# Editing an antibody Fv against an immunity protein 35 domain

An aspartate sits in a loop of the target between an isoleucine and a glycine–proline pair, a negative charge among largely nonpolar neighbours. The target is an immunity protein 35 domain-containing protein from Alphaproteobacteria, possibly a single domain of it, and the binder is an antibody Fv. All structures and changes in binding described here are computed, and none is measured.

Target sequence: MTEDEARAAADSLLETMDKKGHRMAFVEAKASTRYPGEWNVIYDLFSPQGTLIDGPIVVIVDENSAEARLMEGP

Starting design: VH: QVQLQQSGAELVKPGASVKISCKASGVQNTWPRLNWVKQRPGKGLEWIGQIFIEIESTNYNGKFKGKATLTADKSSSTAYMQLSSLSSEDSAVYFCARWDYTFGDRQRDYWGQGTSVTVSS VL: DIQMTQTTSSLSASLGDRVTISCRASQDIYLGLNWYQQKPDGTVKLLIYYANNLQSGVPSRFSGSGSGTDYSLTISNLEQEDIATYFCQQRKTRPRTFGGGTKLEIK

Co-folded model of the target and the binder:
Amino acid sequence: MTEDEARAAADSLLETMDKKGHRMAFVEAKASTRYPGEWNVIYDLFSPQGTLIDGPIVVIVDENSAEARLMEGP
Amino acid sequence: QVQLQQSGAELVKPGASVKISCKASGVQNTWPRLNWVKQRPGKGLEWIGQIFIEIESTNYNGKFKGKATLTADKSSSTAYMQLSSLSSEDSAVYFCARWDYTFGDRQRDYWGQGTSVTVSS
Amino acid sequence: DIQMTQTTSSLSASLGDRVTISCRASQDIYLGLNWYQQKPDGTVKLLIYYANNLQSGVPSRFSGSGSGTDYSLTISNLEQEDIATYFCQQRKTRPRTFGGGTKLEIK
Repeated sequence: MTEDEARAAADSLLETMDKKGHRMAFVEAKASTRYPGEWNVIYDLFSPQGTLIDGPIVVIVDENSAEARLMEGP
Repeated sequence: QVQLQQSGAELVKPGASVKISCKASGVQNTWPRLNWVKQRPGKGLEWIGQIFIEIESTNYNGKFKGKATLTADKSSSTAYMQLSSLSSEDSAVYFCARWDYTFGDRQRDYWGQGTSVTVSS
Repeated sequence: DIQMTQTTSSLSASLGDRVTISCRASQDIYLGLNWYQQKPDGTVKLLIYYANNLQSGVPSRFSGSGSGTDYSLTISNLEQEDIATYFCQQRKTRPRTFGGGTKLEIK
């Protein structure tokens, strides 16, 4: 799986979500060195008012299935 | 409840390095995003940087690049900050803080108790 | 970097008073402003987030207002426990920056 493929899978997941007026800006996609077979696709999150919210959004992409999931928060 | 427990006070010599810790507890399946803040008397609060523990993704205030190094241990939910080439200007209380926002949720904001670092000859 | 200014560094008031603490940003921060309370023992607590939202567990005598570059924290009916230093923080962008603080003392 390439960086572009991992990003595309993550973008597709995020397009299905109700973002409640928030905007996500892509930062990077990289293969996980800690969890073989996973990619981390990282986004900055902006409020509807355009403020940068703390903590990146991370989408985890499985290299084999291309399934994507949002990394859980509290 | 999220709790942030910081390591104890440090007395160190100029030119040395120090590493302080911040352990997040009370969360499950949560990947804490931890911020570090410096407070000197009369100088107010300064944001040092942020680390996302799960992936060790960091973002630094440019003023602290080369001074502070943020690392983490995901298995213990612990963040670390190393301060290098210590001088008297590094004497401060250092806080870790978790500033969470999720869609539609209230702002979740937790601060550690602070770690005093004193640099003296 | 966005500079945050609290022109009043200390403030003295009586129990039961209403006080207002001001914070000004060097540019529009689009309501991206938090208010923090630091007690004399050093503990820090969020009071108000995104300019005017009261944090859970904070007394309703605290309120926030403002927009653009000008923001205020209002404390009504001052109580002894309100002895603290109050900081604003902008959340518009990185690096996060803080006002210099306003120390509140009760006569």

Numbering is sequential along each chain rather than by an antibody scheme. Each trial edits the best design so far, called the parent sequence.

## Hydrophobic patches and the rim

Trial 1 combines heavy-chain F to V at position 52 with light-chain R to S at position 94, and predicted binding is reduced. In the parent, heavy-chain F52 lies against target P56, V58 and M71, while light-chain R94 forms a salt bridge with target D44 and rests on L52. The variant cannot be placed reliably. Valine probably covers less of the nonpolar patch, and serine has no charge to offer.

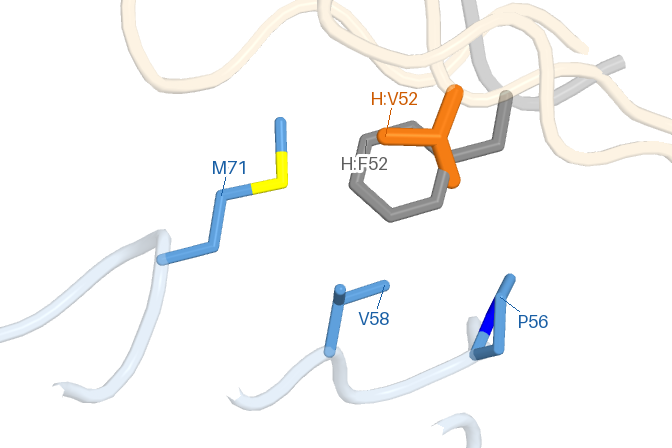
Heavy-chain F to V at position 52, with the old side chain in gray, the new one in orange and target P56, V58 and M71 in blue. Here and below, any dashes link polar atoms that lie close in one sampled model; the text follows the consensus of the predictions, so the two can differ.

With heavy-chain F to S at position 103 and light-chain Y to D at position 50, trial 2 is expected to lower affinity. Heavy-chain F103 covers target M17, H22, M24 and L45, whereas light-chain Y50 only grazes target T51 and I53. Both aromatic rings give way to small polar groups, but no dependable pose shows which edit matters.

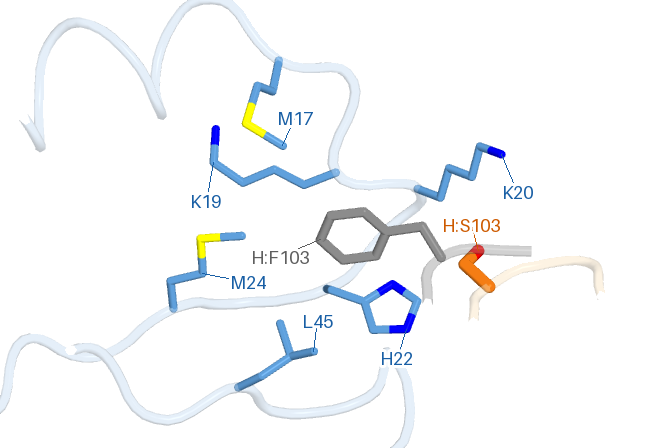
Heavy-chain F to S at position 103, overlaid on the parent pose near target M17, H22, M24 and L45.

The trial 3 variant, with heavy-chain E to D at position 54 and R to H at position 98, is predicted to associate about as readily as the parent sequence, which is retained. Heavy-chain E54 leans on target M71 and heavy-chain R98 brushes target P74. Neither replacement keeps a persistent contact, suggesting that these rim contacts contribute little.

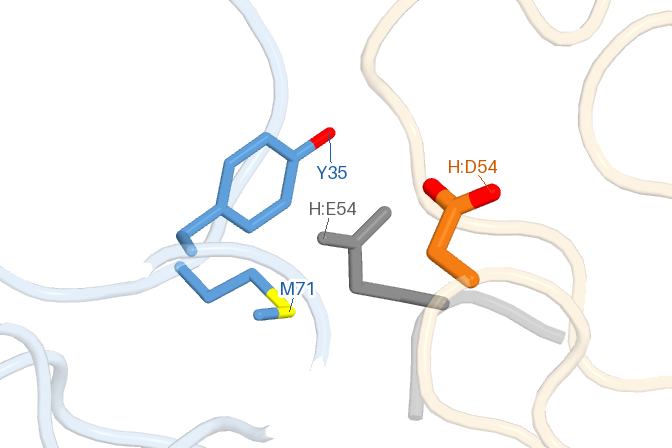
Heavy-chain E to D at position 54, with target Y35 and M71.

## Around the loop aspartate

Trial 4 introduces heavy-chain Y to W at position 101 and light-chain R to G at position 94. Predicted affinity worsens. Heavy-chain Y101 hydrogen-bonds to target H22 and contacts both H22 and I53. Tryptophan is bulkier and lacks the hydroxyl, while glycine cannot keep the light-chain salt bridge to target D44. Either could contribute, and the variant's placement is uncertain.

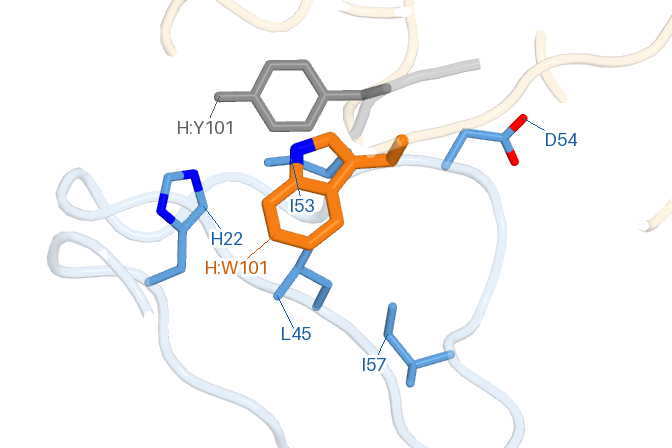
Heavy-chain Y to W at position 101, with target H22, I53 and D54.

In trial 5, light-chain K to I at position 92 and R to I at position 96 amount to a predicted loss for binding. Light-chain K92 rests on target T51 and pairs backbone to backbone with L52. Light-chain R96 hydrogen-bonds to the target L52 backbone and forms a salt bridge with D54, the loop aspartate. No credible pose emerges, and isoleucine's side chain can supply neither of those arginine interactions.

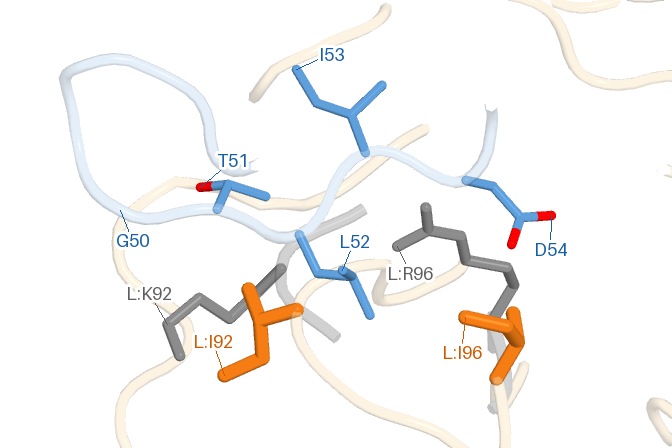
Light-chain K to I at position 92 and R to I at position 96, with target T51, L52 and D54.

Following heavy-chain R to F at position 108 and light-chain R to H at position 91 in trial 6, modelled binding is weaker. Heavy-chain R108 only skims target P74, but light-chain R91 forms a salt bridge with target D54. The variant has no reliable pose; histidine, shorter and mostly neutral, is probably a poor substitute beside the carboxylate.

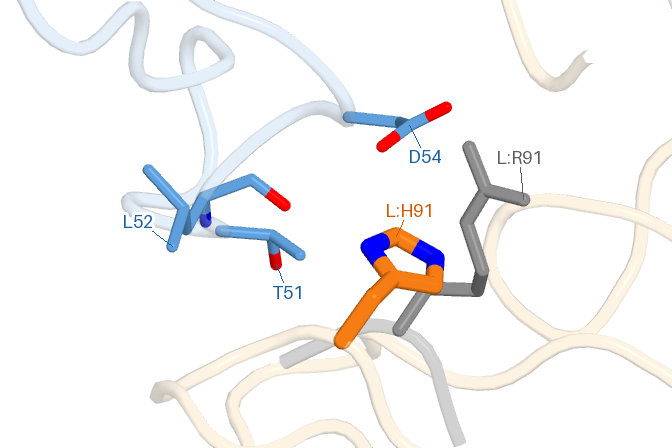
Light-chain R to H at position 91, with target T51, L52 and D54.

With heavy-chain E to D at position 54 and Y to V at position 101, affinity in trial 7 is expected to decrease. The complex is poorly defined. Because the aspartate edit was tolerated in trial 3, suspicion falls on valine, which probably cannot span target H22 and I53 as tyrosine does.

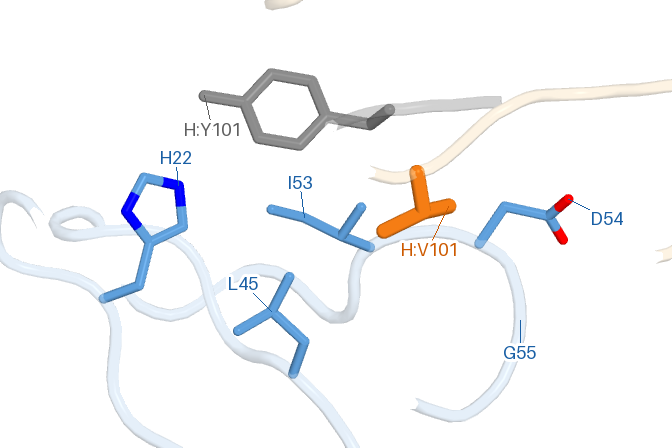
Heavy-chain Y to V at position 101, with target H22, L45 and I53.

The trial 8 variant carries heavy-chain N to F at position 29 and light-chain R to H at position 91, and is predicted to associate less readily than the parent sequence. Heavy-chain N29 makes only glancing contact with target E72 and G73. Again the pose is unresolved, and the shared edit with trial 6 points toward the light-chain arginine without isolating it.

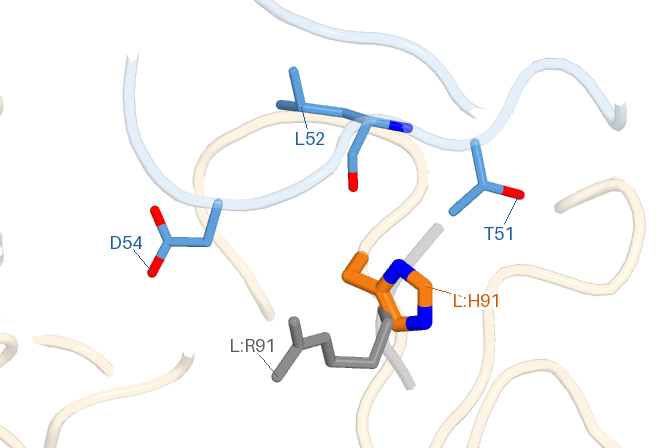
Light-chain R to H at position 91, beside target L52 and D54.

## The first heavy-chain loop

Trial 9 makes two heavy-chain edits, R to Y at position 33 and F to V at position 103. Predicted affinity improves greatly, and the variant becomes the parent sequence. Heavy-chain R33 lay over target G55 and P56 and hydrogen-bonded to the P56 backbone. Tyrosine extends across target D54, G55 and P56 and pairs its backbone with that of G55. A flat ring plausibly suits this stretch, where glycine leaves the main chain exposed.

Heavy-chain V103 gives up the phenylalanine's hydrophobic contacts, so those are evidently dispensable in this combination. Elsewhere, heavy-chain N35 gains a hydrogen bond to target D54 as heavy-chain W99 loses contact with it, and light-chain Y50 now rests on and hydrogen-bonds to target T51. The gain belongs to the pair of edits.

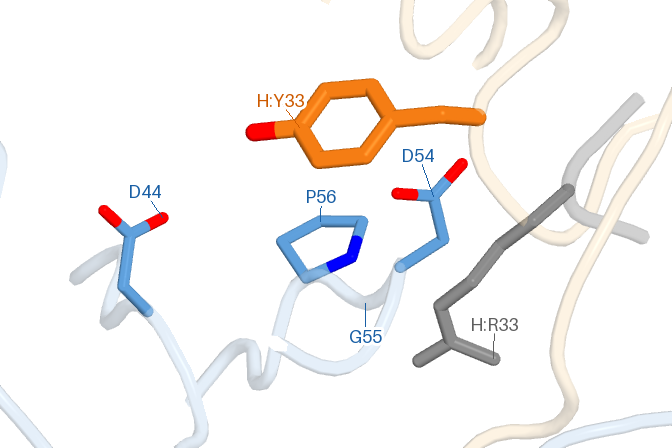
Heavy-chain R to Y at position 33, with target D54, G55 and P56.

In trial 10, heavy-chain Q to T at position 28 and light-chain T to G at position 93 are a predicted gain for binding, and both are carried forward. Heavy-chain Q28 had no lasting contact, whereas the compact threonine settles against target G73 and P74. Light-chain position 93 grazes target L52 before and after. The new contact is a plausible cause, although added flexibility from glycine may also help.

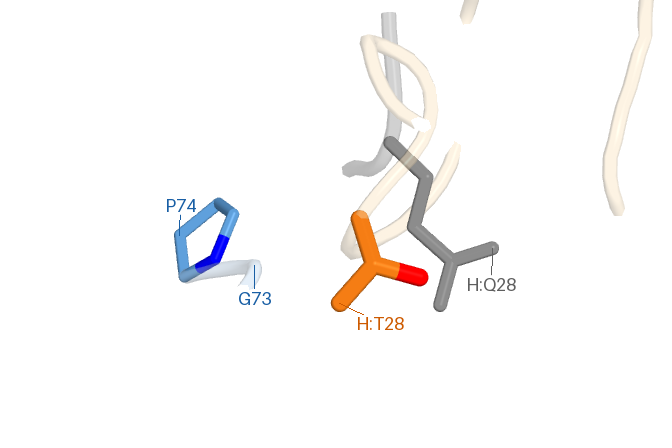
Heavy-chain Q to T at position 28, with target G73 and P74.

## The central loop and neighbouring strands

Following light-chain G to H at position 32 and R to H at position 91 in trial 11, predicted binding is sharply reduced. Light-chain G32 lies just against target T51, and in this parent light-chain R91 makes a backbone hydrogen bond with target L52. Histidine in place of glycine may crowd the loop, and losing arginine may disturb its surroundings, but no trustworthy pose confirms either.

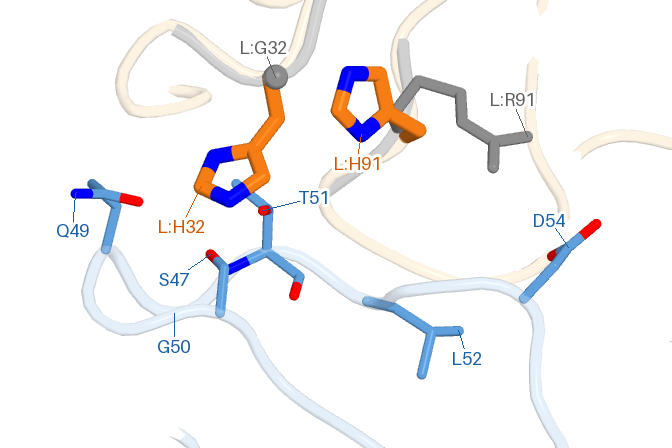
Light-chain G to H at position 32 and R to H at position 91, overlaid on the parent pose near target T51, L52 and D54.

With heavy-chain T to R at position 28 and F to Y at position 52, trial 12 is expected to decrease affinity. Arginine loses the threonine's contact with target G73 and P74. Tyrosine keeps target P56 and V58 but cedes M71 to heavy-chain I55, perhaps because a hydroxyl suits the nonpolar patch poorly. Heavy-chain P32 also loses its contact with target D54, and heavy-chain Y33 its backbone bond to target G55.

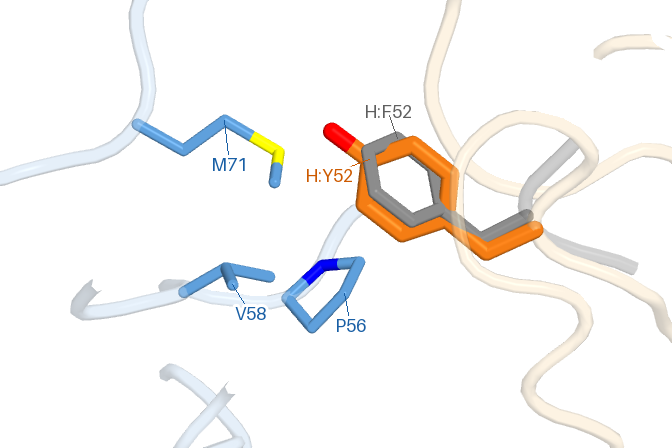
Heavy-chain F to Y at position 52, with target P56, V58 and M71.

The trial 13 variant, with heavy-chain W to V at position 31 and light-chain K to N at position 92, is predicted to associate far less readily than the parent sequence. Valine loses the tryptophan's contact with target P56. Asparagine merely brushes target G50, T51 and L52, without the lysine's backbone bond to L52. Heavy-chain I55 gains a backbone hydrogen bond to target K30, but the heavy-chain P32 and E54 contacts and the Y33 backbone bond disappear. The shorter side chains seem to loosen both flanks of the target loop.

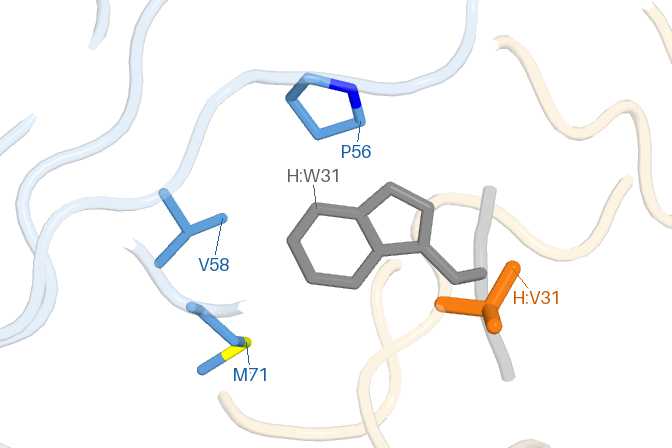
Heavy-chain W to V at position 31, with target P56, V58 and M71.

Trial 14 introduces light-chain G to N at position 93 and R to K at position 96. Predicted affinity worsens greatly, and the pose is indeterminate. Light-chain G93 only grazes target L52, while light-chain R96 lies against that leucine, bonds to its backbone and forms a salt bridge with D54. Lysine keeps the charge but lacks the broad guanidinium group, which may be needed to reach both partners. The asparagine could also contribute.

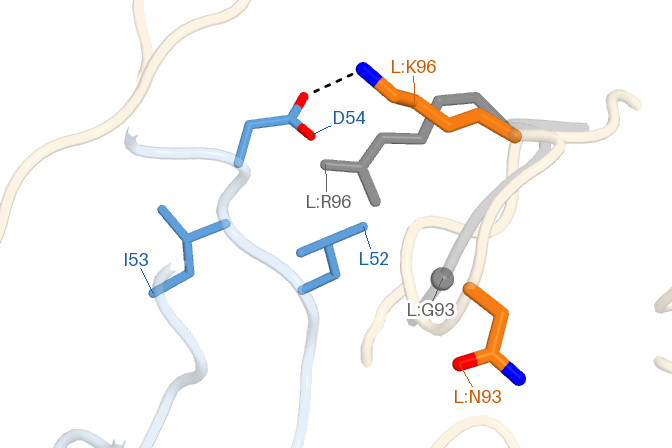
Light-chain R to K at position 96 and G to N at position 93, with target L52, I53 and D54.

In trial 15, heavy-chain P to Y at position 32 and F to L at position 52 are a large predicted loss for binding. Tyrosine trades the proline's contact with target D54 for a slight one with P56. Leucine keeps target P56 and reaches I42 but abandons V58 and M71. Heavy-chain Y33 loses its hold on target G55, and heavy-chain N35 its bond to target D54. New peripheral contacts, including a salt bridge from heavy-chain E54 to target R34, apparently do not compensate.

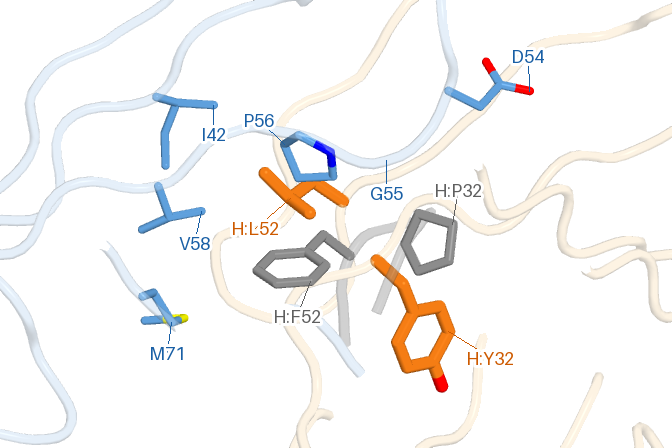
Heavy-chain F to L at position 52 and P to Y at position 32, with target D54, P56, V58 and M71.

Following heavy-chain Y to W at position 33 and N to L at position 35 in trial 16, modelled binding is much weaker. The variant cannot be positioned with confidence. Tryptophan may be too broad for the tyrosine's place over target D54, G55 and P56, and leucine cannot replace the asparagine's hydrogen bond to D54.

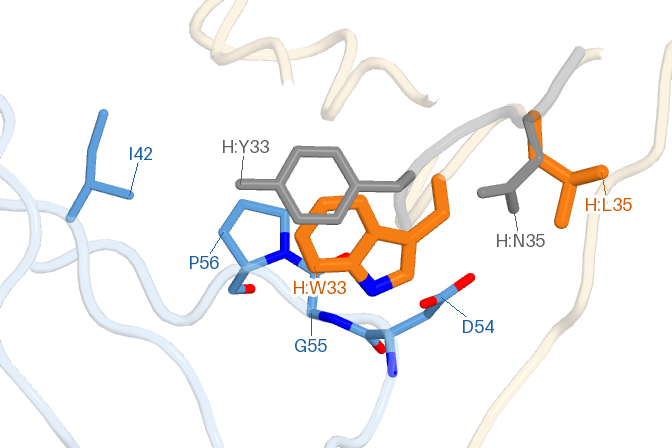
Heavy-chain Y to W at position 33 and N to L at position 35, overlaid on the parent pose near target D54, G55 and P56.

## The margins of the site

With heavy-chain I to F at position 55 and light-chain Y to I at position 30, affinity in trial 17 is expected to fall steeply. Phenylalanine keeps the isoleucine's contacts with target N40, I42 and V58 and adds a backbone hydrogen bond to K30. Light-chain I30 sits against target G50 and T51, where tyrosine only skimmed Q49 and T51. These local contacts do not explain the result, although heavy-chain P32, heavy-chain E54 and light-chain K92 lose their contacts with target D54, M71 and T51, respectively.

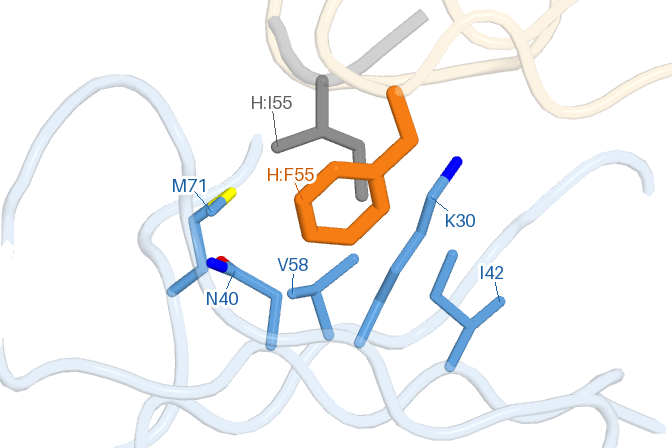
Heavy-chain I to F at position 55, with target K30, N40, I42 and V58.

The trial 18 variant, with heavy-chain P to E at position 32 and E to R at position 54, is predicted to associate less readily than the parent sequence. Arginine preserves the contact with target M71. The new glutamate loses the proline's contact with target D54, and the backbone bond from heavy-chain Y33 to target G55 also goes. Charge repulsion or the loss of proline's rigidity could be responsible.

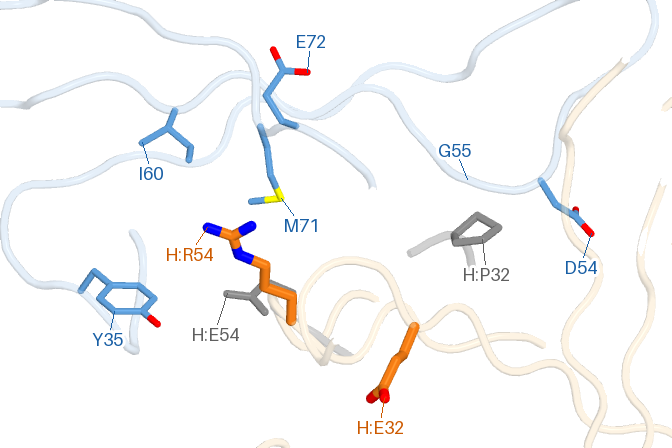
Heavy-chain E to R at position 54 and P to E at position 32, with target D54, G55 and M71.

## The resulting interface

The best design overall comes from trial 10 and carries heavy-chain T28, Y33 and V103 with light-chain G93. It is predicted to bind far better than the starting design, with moderate confidence in the modelled interface.

Final design: VH: QVQLQQSGAELVKPGASVKISCKASGVTNTWPYLNWVKQRPGKGLEWIGQIFIEIESTNYNGKFKGKATLTADKSSSTAYMQLSSLSSEDSAVYFCARWDYTVGDRQRDYWGQGTSVTVSS VL: DIQMTQTTSSLSASLGDRVTISCRASQDIYLGLNWYQQKPDGTVKLLIYYANNLQSGVPSRFSGSGSGTDYSLTISNLEQEDIATYFCQQRKGRPRTFGGGTKLEIK

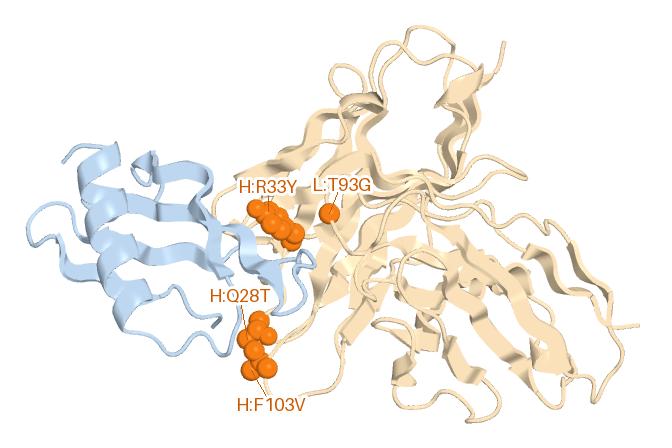
The whole final complex, with the target in pale blue, the binder in pale orange and side chains that differ from the start as orange spheres.

## What this target wants from a binder

Because edits came in pairs, the preferences at individual positions are inferences. The predictions favor a close fit along the target loop from T51 to P56. Target D54 is met by arginine at light-chain position 96, a hydrogen-bonding asparagine at heavy-chain position 35 and proline at heavy-chain position 32. Tyrosine at heavy-chain position 33 covers target D54 to P56, and its backbone bond to G55 is missing in several variants predicted to bind less well. On the light chain, R91 and K92 pair with the target L52 backbone, Y50 hydrogen-bonds to target T51, and R94 supplies a positive charge for target D44.

Around the loop, the predictions favor heavy-chain F52 over target P56, V58 and M71, with heavy-chain W31 and I55 alongside. Heavy-chain Y101 suits target I53, and a compact threonine at heavy-chain position 28 suits target G73 and P74. A large ring at heavy-chain position 103 appears unnecessary.

The predictions disfavor replacing the light-chain arginines at positions 91, 94 and 96, introducing an acid beside target D54, or changing the size of the central aromatic residues. Extra contacts at the margins bring no predicted benefit in variants that loosen the hold on the loop.